User: A tryptophan lies on a strand beside an acidic helix at this site on RraB, the ribonuclease E inhibitor from Bacillaceae.

The target sequence is: MFFKKRKFPRDEDGDVLHALDKYGCDFSVEQTVEFVIDVPNEISGIQVLEVLKTEGYRCELDHDEEEEMWTVYCFNDMMLTYEGIVEIQNKLRDLVHPLDGEIDGWGVGLEE

The starting antibody Fv is: VH: QITLKESGPTLVKPTQTLTLTCTFSGFSLSESGVDASWIRQPPGKALEWLASILSTNFKLYNPSLKSRLTVTKDTSKNQVVLTMTNMDPVDTATYYCAREDDGNPLYWGQGTLVTVSS VL: DIQMTQSPSSLSTSVGDRVTITCRASQDIDDELAWYQQKPGKAPKLLIYDADRLESGVASRFSGSGSGTDFTFTISSLQPEDVATYFCQQNDRYPYTFGQGTKLEIK

Predicted structure:
């Protein structure tokens, strides 16, 4: 098997970074990364918003009325590196877990 | 057994919005790192990739169609939904959903023919 | 976008013959190429991935080779059930792109 040099580990975060590379994302500049945080109810969502805004993150609370689900979207401008993505997710997890928030992935808005 | 099934309208009028649903069986969208895609095939023509949605809810769109496409995932229903706006007769095609394996569509639905006609 | 060009567009040959189909990419895609078989009214079936890797459950008469821009798909001994259209697909860059297909028939 020829081993193509894969820049990123073979886990969920590495797979997204690999896909971004295949899409032609520019890794030499900062990107706006959207982190997805599930919360059980509106009260937890508002608490998460306040904590994350105090830490300097731009955040939005969303309610899916059909599914009765609450989501906080947290935006961070950063260089796309595996270590940076893992580090930010760990920081966010530490901040939101006491408020019943759970990290459910991340993405980058891609413009052509 | 992994199976995928497309559902939605088979006839759409020009300018209308098409909504297609792909239902997964044999795997859970929430329990496995599942990447999904939508691909279409106009009659007698090459396949065209439309959109993918990754296990982390990251979404990718074909740049030629980006303004017309939305892909979403509903893990509670084990479904992926494609919305395509402003349909035109040239969009007549068989629409497939697929589960990707290392960036290759491996498990495909049976396909649904969508005809766009007045 | 990466253009995938197949040759020939159609091919008619006899059972037992060796079949060769080529695919050229408009830019270097390393080994990120797949081959599919599609029968009328059916979804494509993945046969070969990473240019030369046989998908599980696929007959050993199917094979692939190449890297970079030039790729070859081979059926070592054509069987009646191999009548289909065959497509290459690259997954090195988004958008994923497919060849126009090669229609294979038996005389």
């Amino acid at each position: 098997m020829f081993f193509k040099k894969r820049k990123f580990p073979r886990d969920e975060d590495g797979d997204v970074l690999h896909a971004l590379d295949k899409y032609g994302c520019d890794f030499s500049v900062e990107q706006t990364v959207e982190f997805v945080i599930d919360v059980p109810n509106e009260i937890s969502g508002i608490q998460v918003l306040e904590v994350l805004k105090t830490e300097g993150y731009r955040c939005e609370l969303d309610h899916d009325e059909e599914e009765e689900m609450w989501t906080v979207y947290c935006f961070n401008d950063m260089m796309l590196t595996y270590e940076g993505i893992v580090e930010i997710q760990n920081k966010l997890r530490d901040l939101v877990h006491p408020l019943d928030g759970e990290i459910d992935g991340w993405g980058v808005g891609l413009e052509e | 057994q992994i199976t995928l099934k497309e559902s939605g309208p088979t006839l759409v009028k020009p300018t209308q919005t098409l909504t297609l649903t792909c239902t997964f069986s044999g795997f859970s969208l929430s329990e496995s790192g599942v990447d999904a895609s939508w691909i279409r095939q106009p009659p007698g023509k090459a396949l065209e990739w439309l959109a993918s949605i990754l296990s982390t809810n990251f979404k990718l769109y074909n740049p030629s169609l980006k303004s017309r496409l939305t892909v979403t995932k509903d893990t509670s229903k084990n479904q992926v939904v494609l919305t395509m706006t402003n349909m035109d007769p040239v969009d007549t095609a068989t629409y497939y959903c697929a589960r990707e394996d290392d960036g290759n569509p491996l498990y495909w639905g049976q396909g649904t023919l969508v005809t766009v006609s007045s | 976008d990466i253009q995938m060009t197949q040759s020939p567009s159609s091919l008619s040959t006899s059972v037992g013959d060796r079949v060769t189909i080529t695919c050229r990419a408009s830019q270097d895609i390393d080994d990120e190429l797949a081959w599919y078989q599609q029968k009328p009214g059916k979804a494509p079936k993945l046969l070969i991935y990473d240019a030369d890797r046989l998908e599980s459950g696929v007959a050993s008469r199917f094979s692939g080779s190449g890297s970079g821009t030039d790729f070859t798909f081979t059926i070592s001994s054509l069987q009646p059930e191999d009548v289909a259209t065959y497509f290459c697909q690259q997954n090195d860059r988004y958008p994923y792109t497919f060849g126009q297909g090669t229609k294979l028939e038996i005389k």

How do they meet?

Model: Heavy-chain CDR-H2 and light-chain CDR-L3 rest along the target helix from Glu12 to Tyr23, near Trp106. All structures and outcomes here are computed, with none confirmed by experiment. Numbering is sequential along each chain, and residues without a chain label are the target's.

User: What does changing light-chain arginine 93 to leucine do?

Model: It is expected to hurt. Arginine hydrogen-bonds to the Asp21 backbone, whereas leucine can only lean against Lys22, apparently a poor trade. Arginine stays.

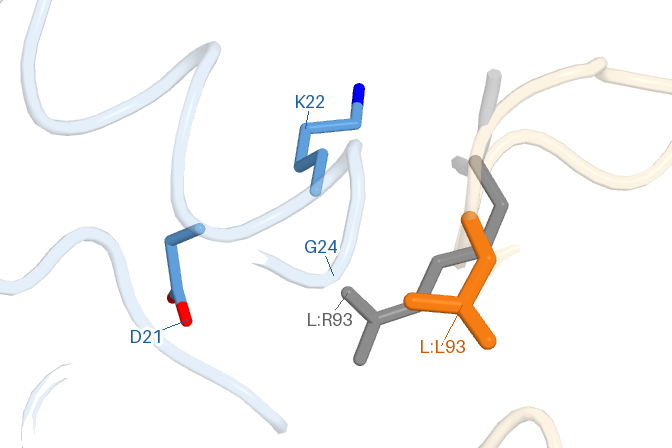
Light-chain arginine 93 to leucine near Asp21 and Lys22, with the old side chain gray, the new orange and target residues blue. Each close-up shows one of several predicted models, with close polar atoms joined by dashes; only those that persist from model to model count as bonds in the text.

User: And light-chain aspartate 30 to asparagine, aspartate 31 to tyrosine and arginine 53 to lysine?

Model: The calculation is indifferent. The asparagine and tyrosine reach Phe3, but light-chain Glu32 loses its packing against Lys4, and neither arginine nor lysine holds a contact. None is kept.

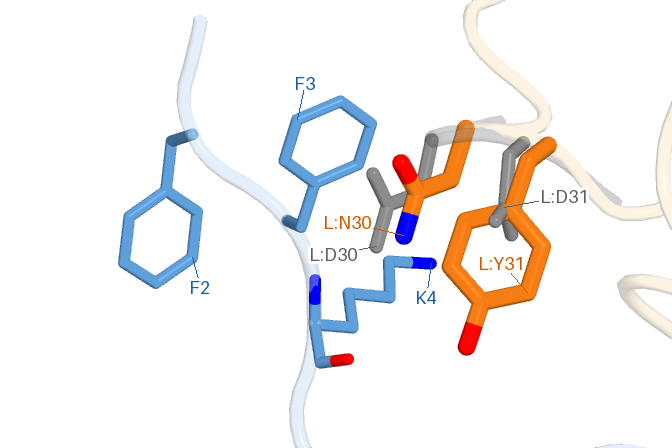
Light-chain aspartate 30 to asparagine and aspartate 31 to tyrosine, beside Phe2, Phe3 and Lys4.

User: Heavy-chain leucine 54 to valine?

Model: This is favored and carried forward. Leucine touches Val16, while the shorter valine settles against Asp15 and Ala19, perhaps fitting the helix more comfortably.

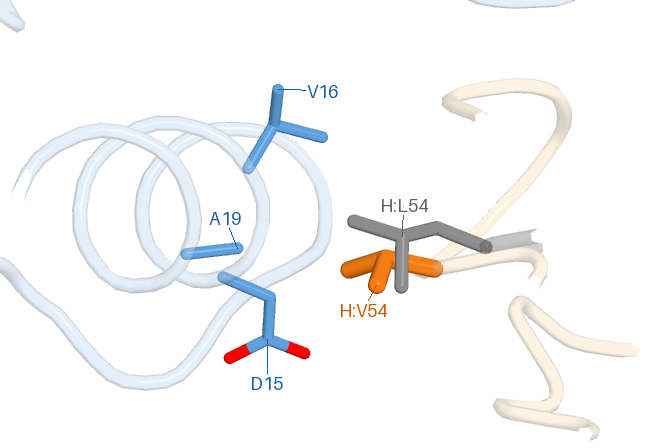
Heavy-chain leucine 54 to valine, with Asp15, Val16 and Ala19.

User: Heavy-chain phenylalanine 58 to glutamate?

Model: The calculation strongly disfavors it, so it is dropped. The ring covers Val16, Ala19, Leu20 and Gly107, and with glutamate the antibody cannot be placed reliably. Burying a charge on that nonpolar patch is probably costly.

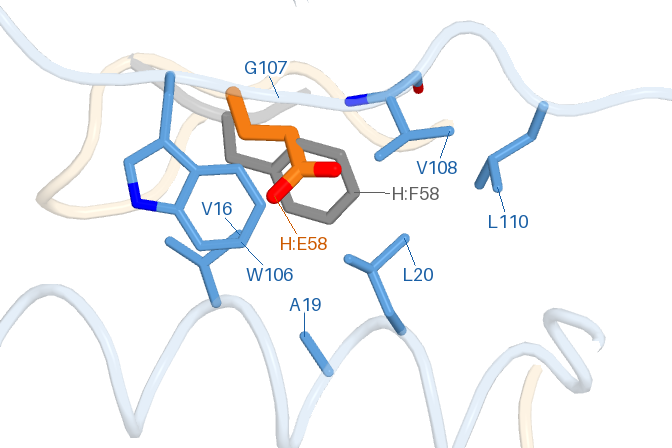
Heavy-chain phenylalanine 58 to glutamate, overlaid on the earlier pose near Val16 and Leu20.

User: What about heavy-chain phenylalanine 58 to asparagine and tyrosine 61 to leucine, with light-chain tyrosine 94 to lysine?

Model: Together they are expected to hurt badly and are discarded. No dependable complex emerges. Two rings leave the helix, including light-chain Tyr94, which lies against Ala19, Lys22 and Tyr23, but no single change can be blamed.

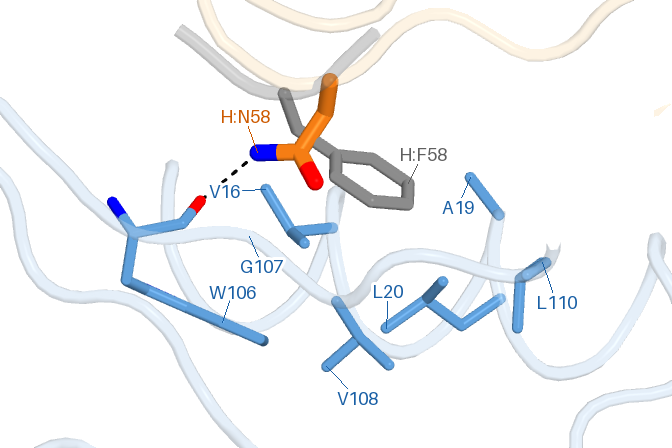
Heavy-chain phenylalanine 58 to asparagine, with Val16, Leu20 and Gly107.

User: Heavy-chain phenylalanine 58 to leucine with light-chain tyrosine 94 to aspartate?

Model: This pair is also heavily disfavored. The same two rings go, and the binding arrangement becomes uncertain even though leucine is hydrophobic. The best design so far still carries only heavy-chain Val54.

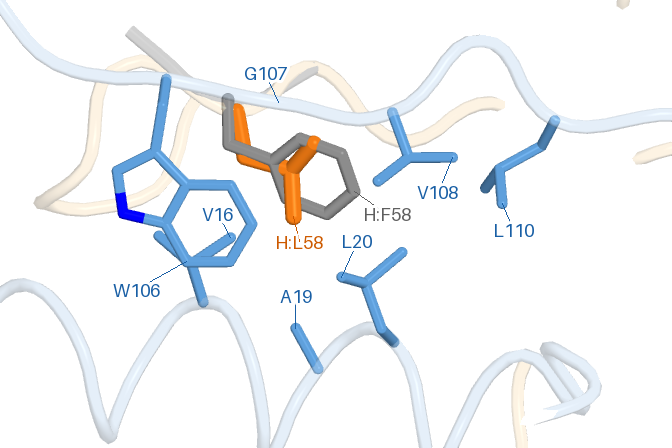
Heavy-chain phenylalanine 58 to leucine, overlaid on the earlier pose near Val16 and Leu20.

User: Heavy-chain valine 54 to phenylalanine and phenylalanine 58 to glutamine?

Model: These are expected to help greatly, and both are kept. The new ring covers Val16 and Ala19. Glutamine preserves packing against Val16, Leu20 and Gly107, while its neutral amide hydrogen-bonds to the Val108 backbone. Heavy-chain Ser55 gains a hydrogen bond to Glu12, and heavy-chain Thr56 closes against Glu12 and Val16. The changes may complement each other, though their shares are unknown.

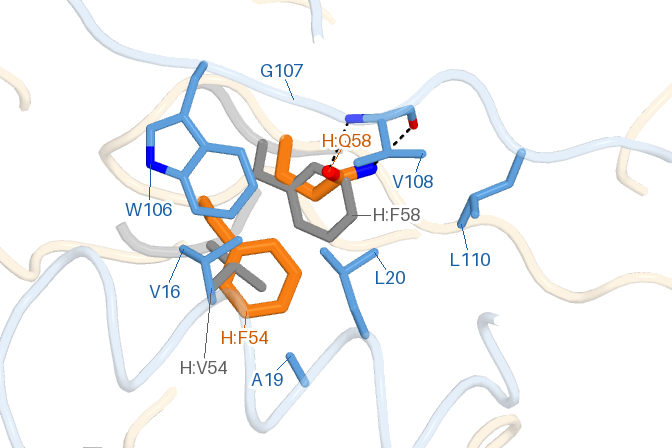
Heavy-chain valine 54 to phenylalanine and phenylalanine 58 to glutamine, with Val16, Ala19 and Val108.

User: Light-chain aspartate 30 to glutamine, aspartate 92 to phenylalanine and tyrosine 94 to tryptophan?

Model: This round comes out about level and is set aside. Tryptophan retains the backbone hydrogen bond with Lys22 and the contact with Tyr23, suggesting another aromatic can serve. The phenylalanine only grazes Lys22, and the glutamine finds no lasting partner.

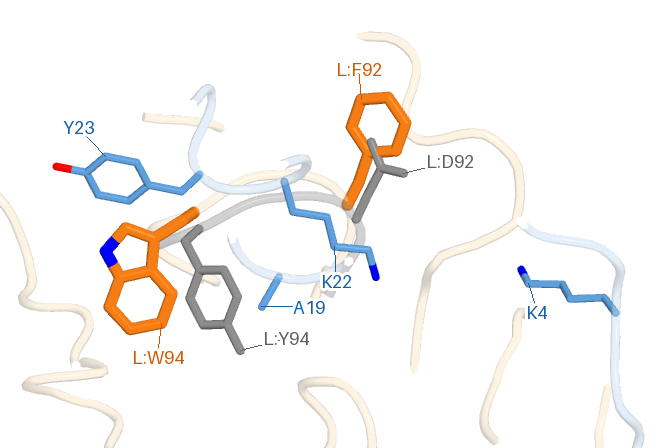
Light-chain tyrosine 94 to tryptophan and aspartate 92 to phenylalanine, near Lys22 and Tyr23.

User: Heavy-chain glycine 33 to arginine with light-chain arginine 53 to threonine?

Model: Little difference is predicted, so neither is kept. The new arginine rests against Glu12 without forming a salt bridge, and the light-chain position stays out of steady contact.

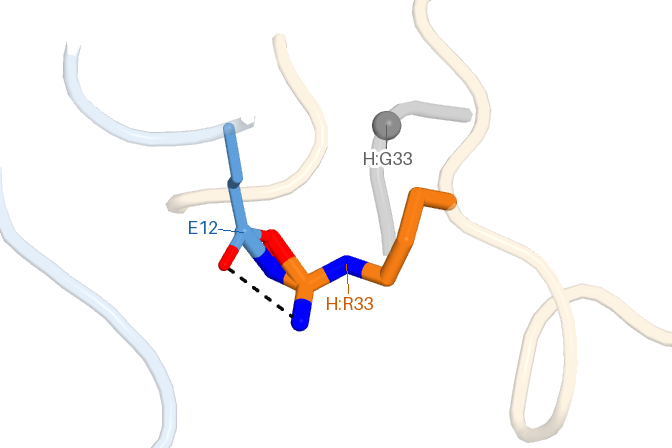
Heavy-chain glycine 33 to arginine, beside Glu12.

User: Heavy-chain phenylalanine 54 to tyrosine?

Model: Tyrosine is disfavored, and phenylalanine stays. Both rings cover Val16 and Ala19, but heavy-chain Asn57 loses a hydrogen bond to Asp104. The added hydroxyl may suit this nonpolar spot poorly or nudge the loop.

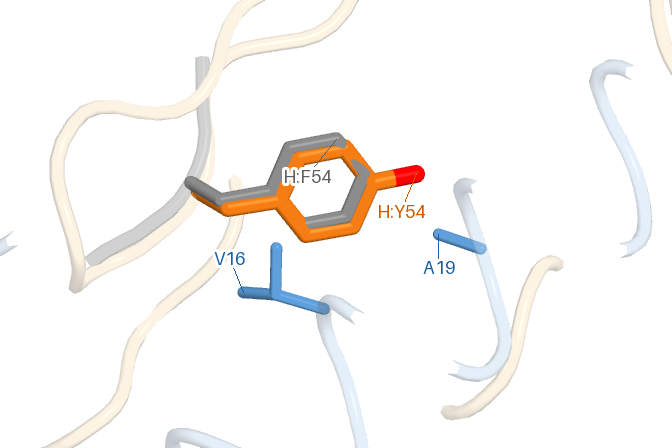
Heavy-chain phenylalanine 54 to tyrosine, with Val16 and Ala19.

User: Heavy-chain glycine 33 to arginine, aspartate 35 to valine and proline 105 to phenylalanine?

Model: The calculation favors this set, giving a new best design so far. Despite nearby Arg6, the arginine now forms a salt bridge with Asp15, hydrogen-bonds to the Arg10 backbone and lies along Asp11 and Glu12. Light-chain Tyr96 also gains a hydrogen bond to Lys22. Valine and phenylalanine make no steady target contact, but since the earlier round with this arginine is neutral, they may help by positioning the loops.

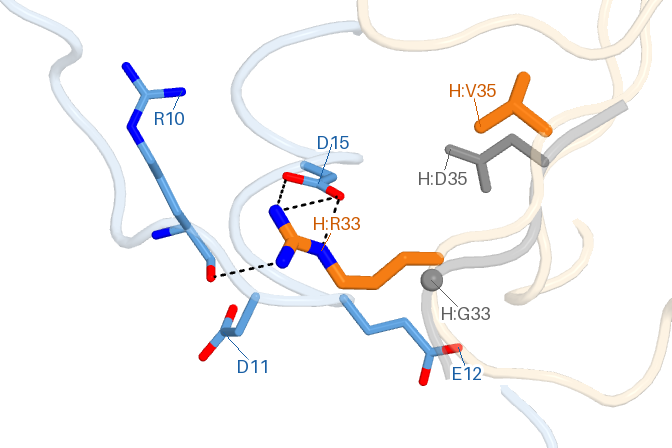
Heavy-chain glycine 33 to arginine and aspartate 35 to valine, with Arg10, Asp11, Glu12 and Asp15.

User: Heavy-chain phenylalanine 54 to valine and aspartate 102 to lysine, plus light-chain tyrosine 94 to lysine?

Model: They are expected to hurt severely and are dropped. Heavy-chain Asp102 hydrogen-bonds to His18 and pairs with Lys22, which a lysine would plausibly repel. Two rings also leave the helix, and the variant has no trustworthy pose, so the cause is unresolved.

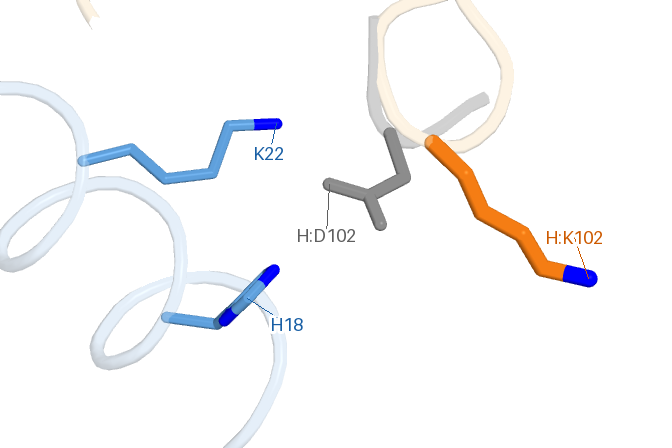
Heavy-chain aspartate 102 to lysine, overlaid on the earlier pose near His18 and Lys22.

User: Heavy-chain threonine 56 to histidine, glutamine 58 to phenylalanine and tyrosine 61 to leucine?

Model: This combination is disfavored and left behind. Histidine bonds to Glu12 but gives up threonine's hydrogen bonds to the Trp106 backbone. Phenylalanine cannot make glutamine's bond to Val108, and the backbone bond to Tyr23 disappears with leucine. Those losses probably outweigh the gain.

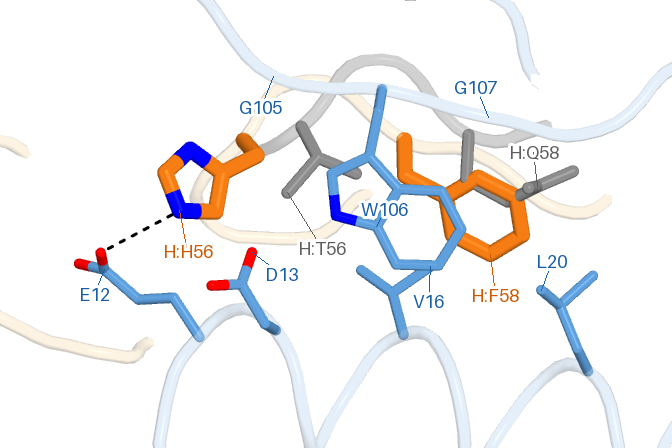
Heavy-chain threonine 56 to histidine and glutamine 58 to phenylalanine, with Glu12, Val16 and Trp106.

User: Light-chain arginine 93 to valine?

Model: It is expected neither to help nor to hurt, so arginine remains. In this design both merely brush Lys22, and arginine no longer bonds to Asp21, which may explain the contrast with the first round.

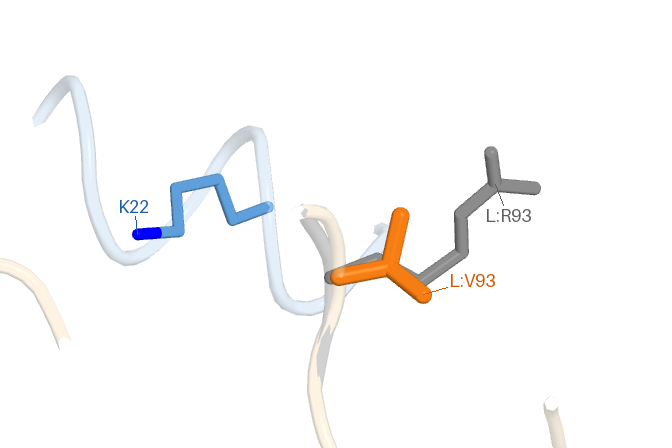
Light-chain arginine 93 to valine, beside Lys22.

User: Heavy-chain arginine 33 to lysine?

Model: The calculation has no clear preference, and arginine is retained. Lysine reproduces the Asp15 salt bridge, the Arg10 backbone bond and the packing, so either long, positive side chain seems adequate.

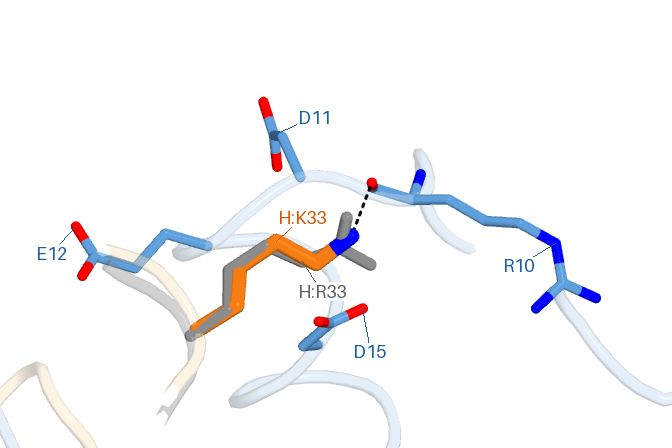
Heavy-chain arginine 33 to lysine, with Arg10, Asp11, Glu12 and Asp15.

User: Heavy-chain phenylalanine 54 to leucine and threonine 56 to aspartate?

Model: The pair is expected to hurt and is not adopted. Leucine keeps Val16 but loses Ala19. Aspartate still hydrogen-bonds with Trp106, yet brings negative charge close to Glu12 and Asp13. Either could be responsible.

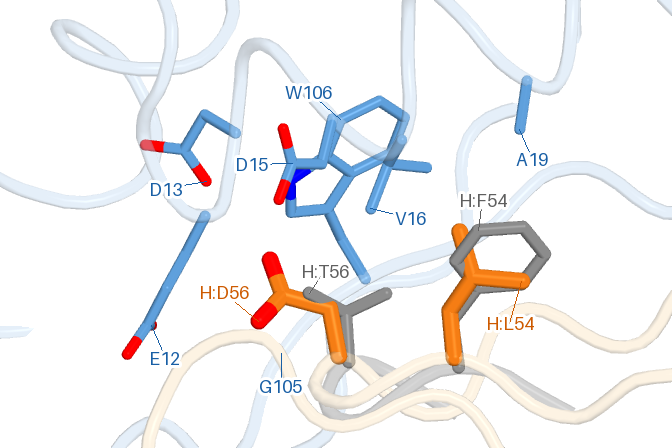
Heavy-chain phenylalanine 54 to leucine and threonine 56 to aspartate, with Glu12, Asp13, Ala19 and Trp106.

User: Which design comes out best overall?

Model: The one carrying heavy-chain Arg33, Val35, Phe54, Gln58 and Phe105, with the light chain unchanged. It is strongly favored over the start, and its interface is predicted with confidence.

Its sequence is: VH: QITLKESGPTLVKPTQTLTLTCTFSGFSLSESRVVASWIRQPPGKALEWLASIFSTNQKLYNPSLKSRLTVTKDTSKNQVVLTMTNMDPVDTATYYCAREDDGNFLYWGQGTLVTVSS VL: DIQMTQSPSSLSTSVGDRVTITCRASQDIDDELAWYQQKPGKAPKLLIYDADRLESGVASRFSGSGSGTDFTFTISSLQPEDVATYFCQQNDRYPYTFGQGTKLEIK

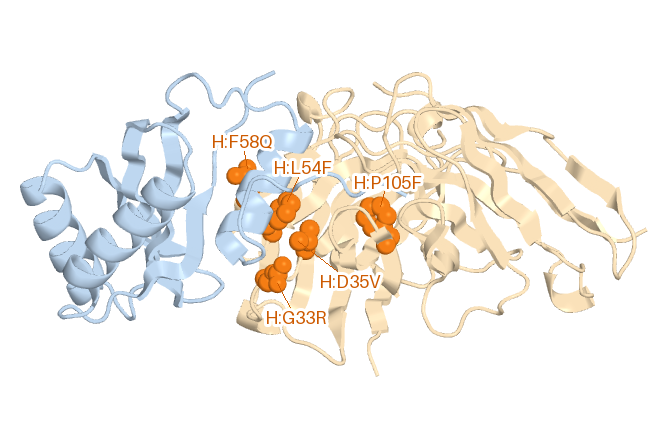
The whole final complex, with the target pale blue, the binder pale orange and side chains that differ from the start as orange spheres.

User: What does this target want from a binder?

Model: The predictions favor nonpolar cover on the helix, bordered by hydrogen bonds and matched charges. Heavy-chain Phe54 supplies a plain ring over Val16 and Ala19, while the neutral, polar heavy-chain Thr56 and Gln58 bond to the backbone at Trp106 and Val108. A long, positive side chain at heavy-chain position 33 suits Asp15, at least alongside heavy-chain Val35 and Phe105. Heavy-chain Asp102 and an aromatic at light-chain position 94 engage the Lys22 end of the helix, though neither is varied alone.

The predictions argue against glutamate at heavy-chain position 58 and tyrosine at heavy-chain position 54. Less directly, they discourage placing an acid beside Glu12 and Asp13, putting lysines near Lys22, or stripping aromatic cover from the helix.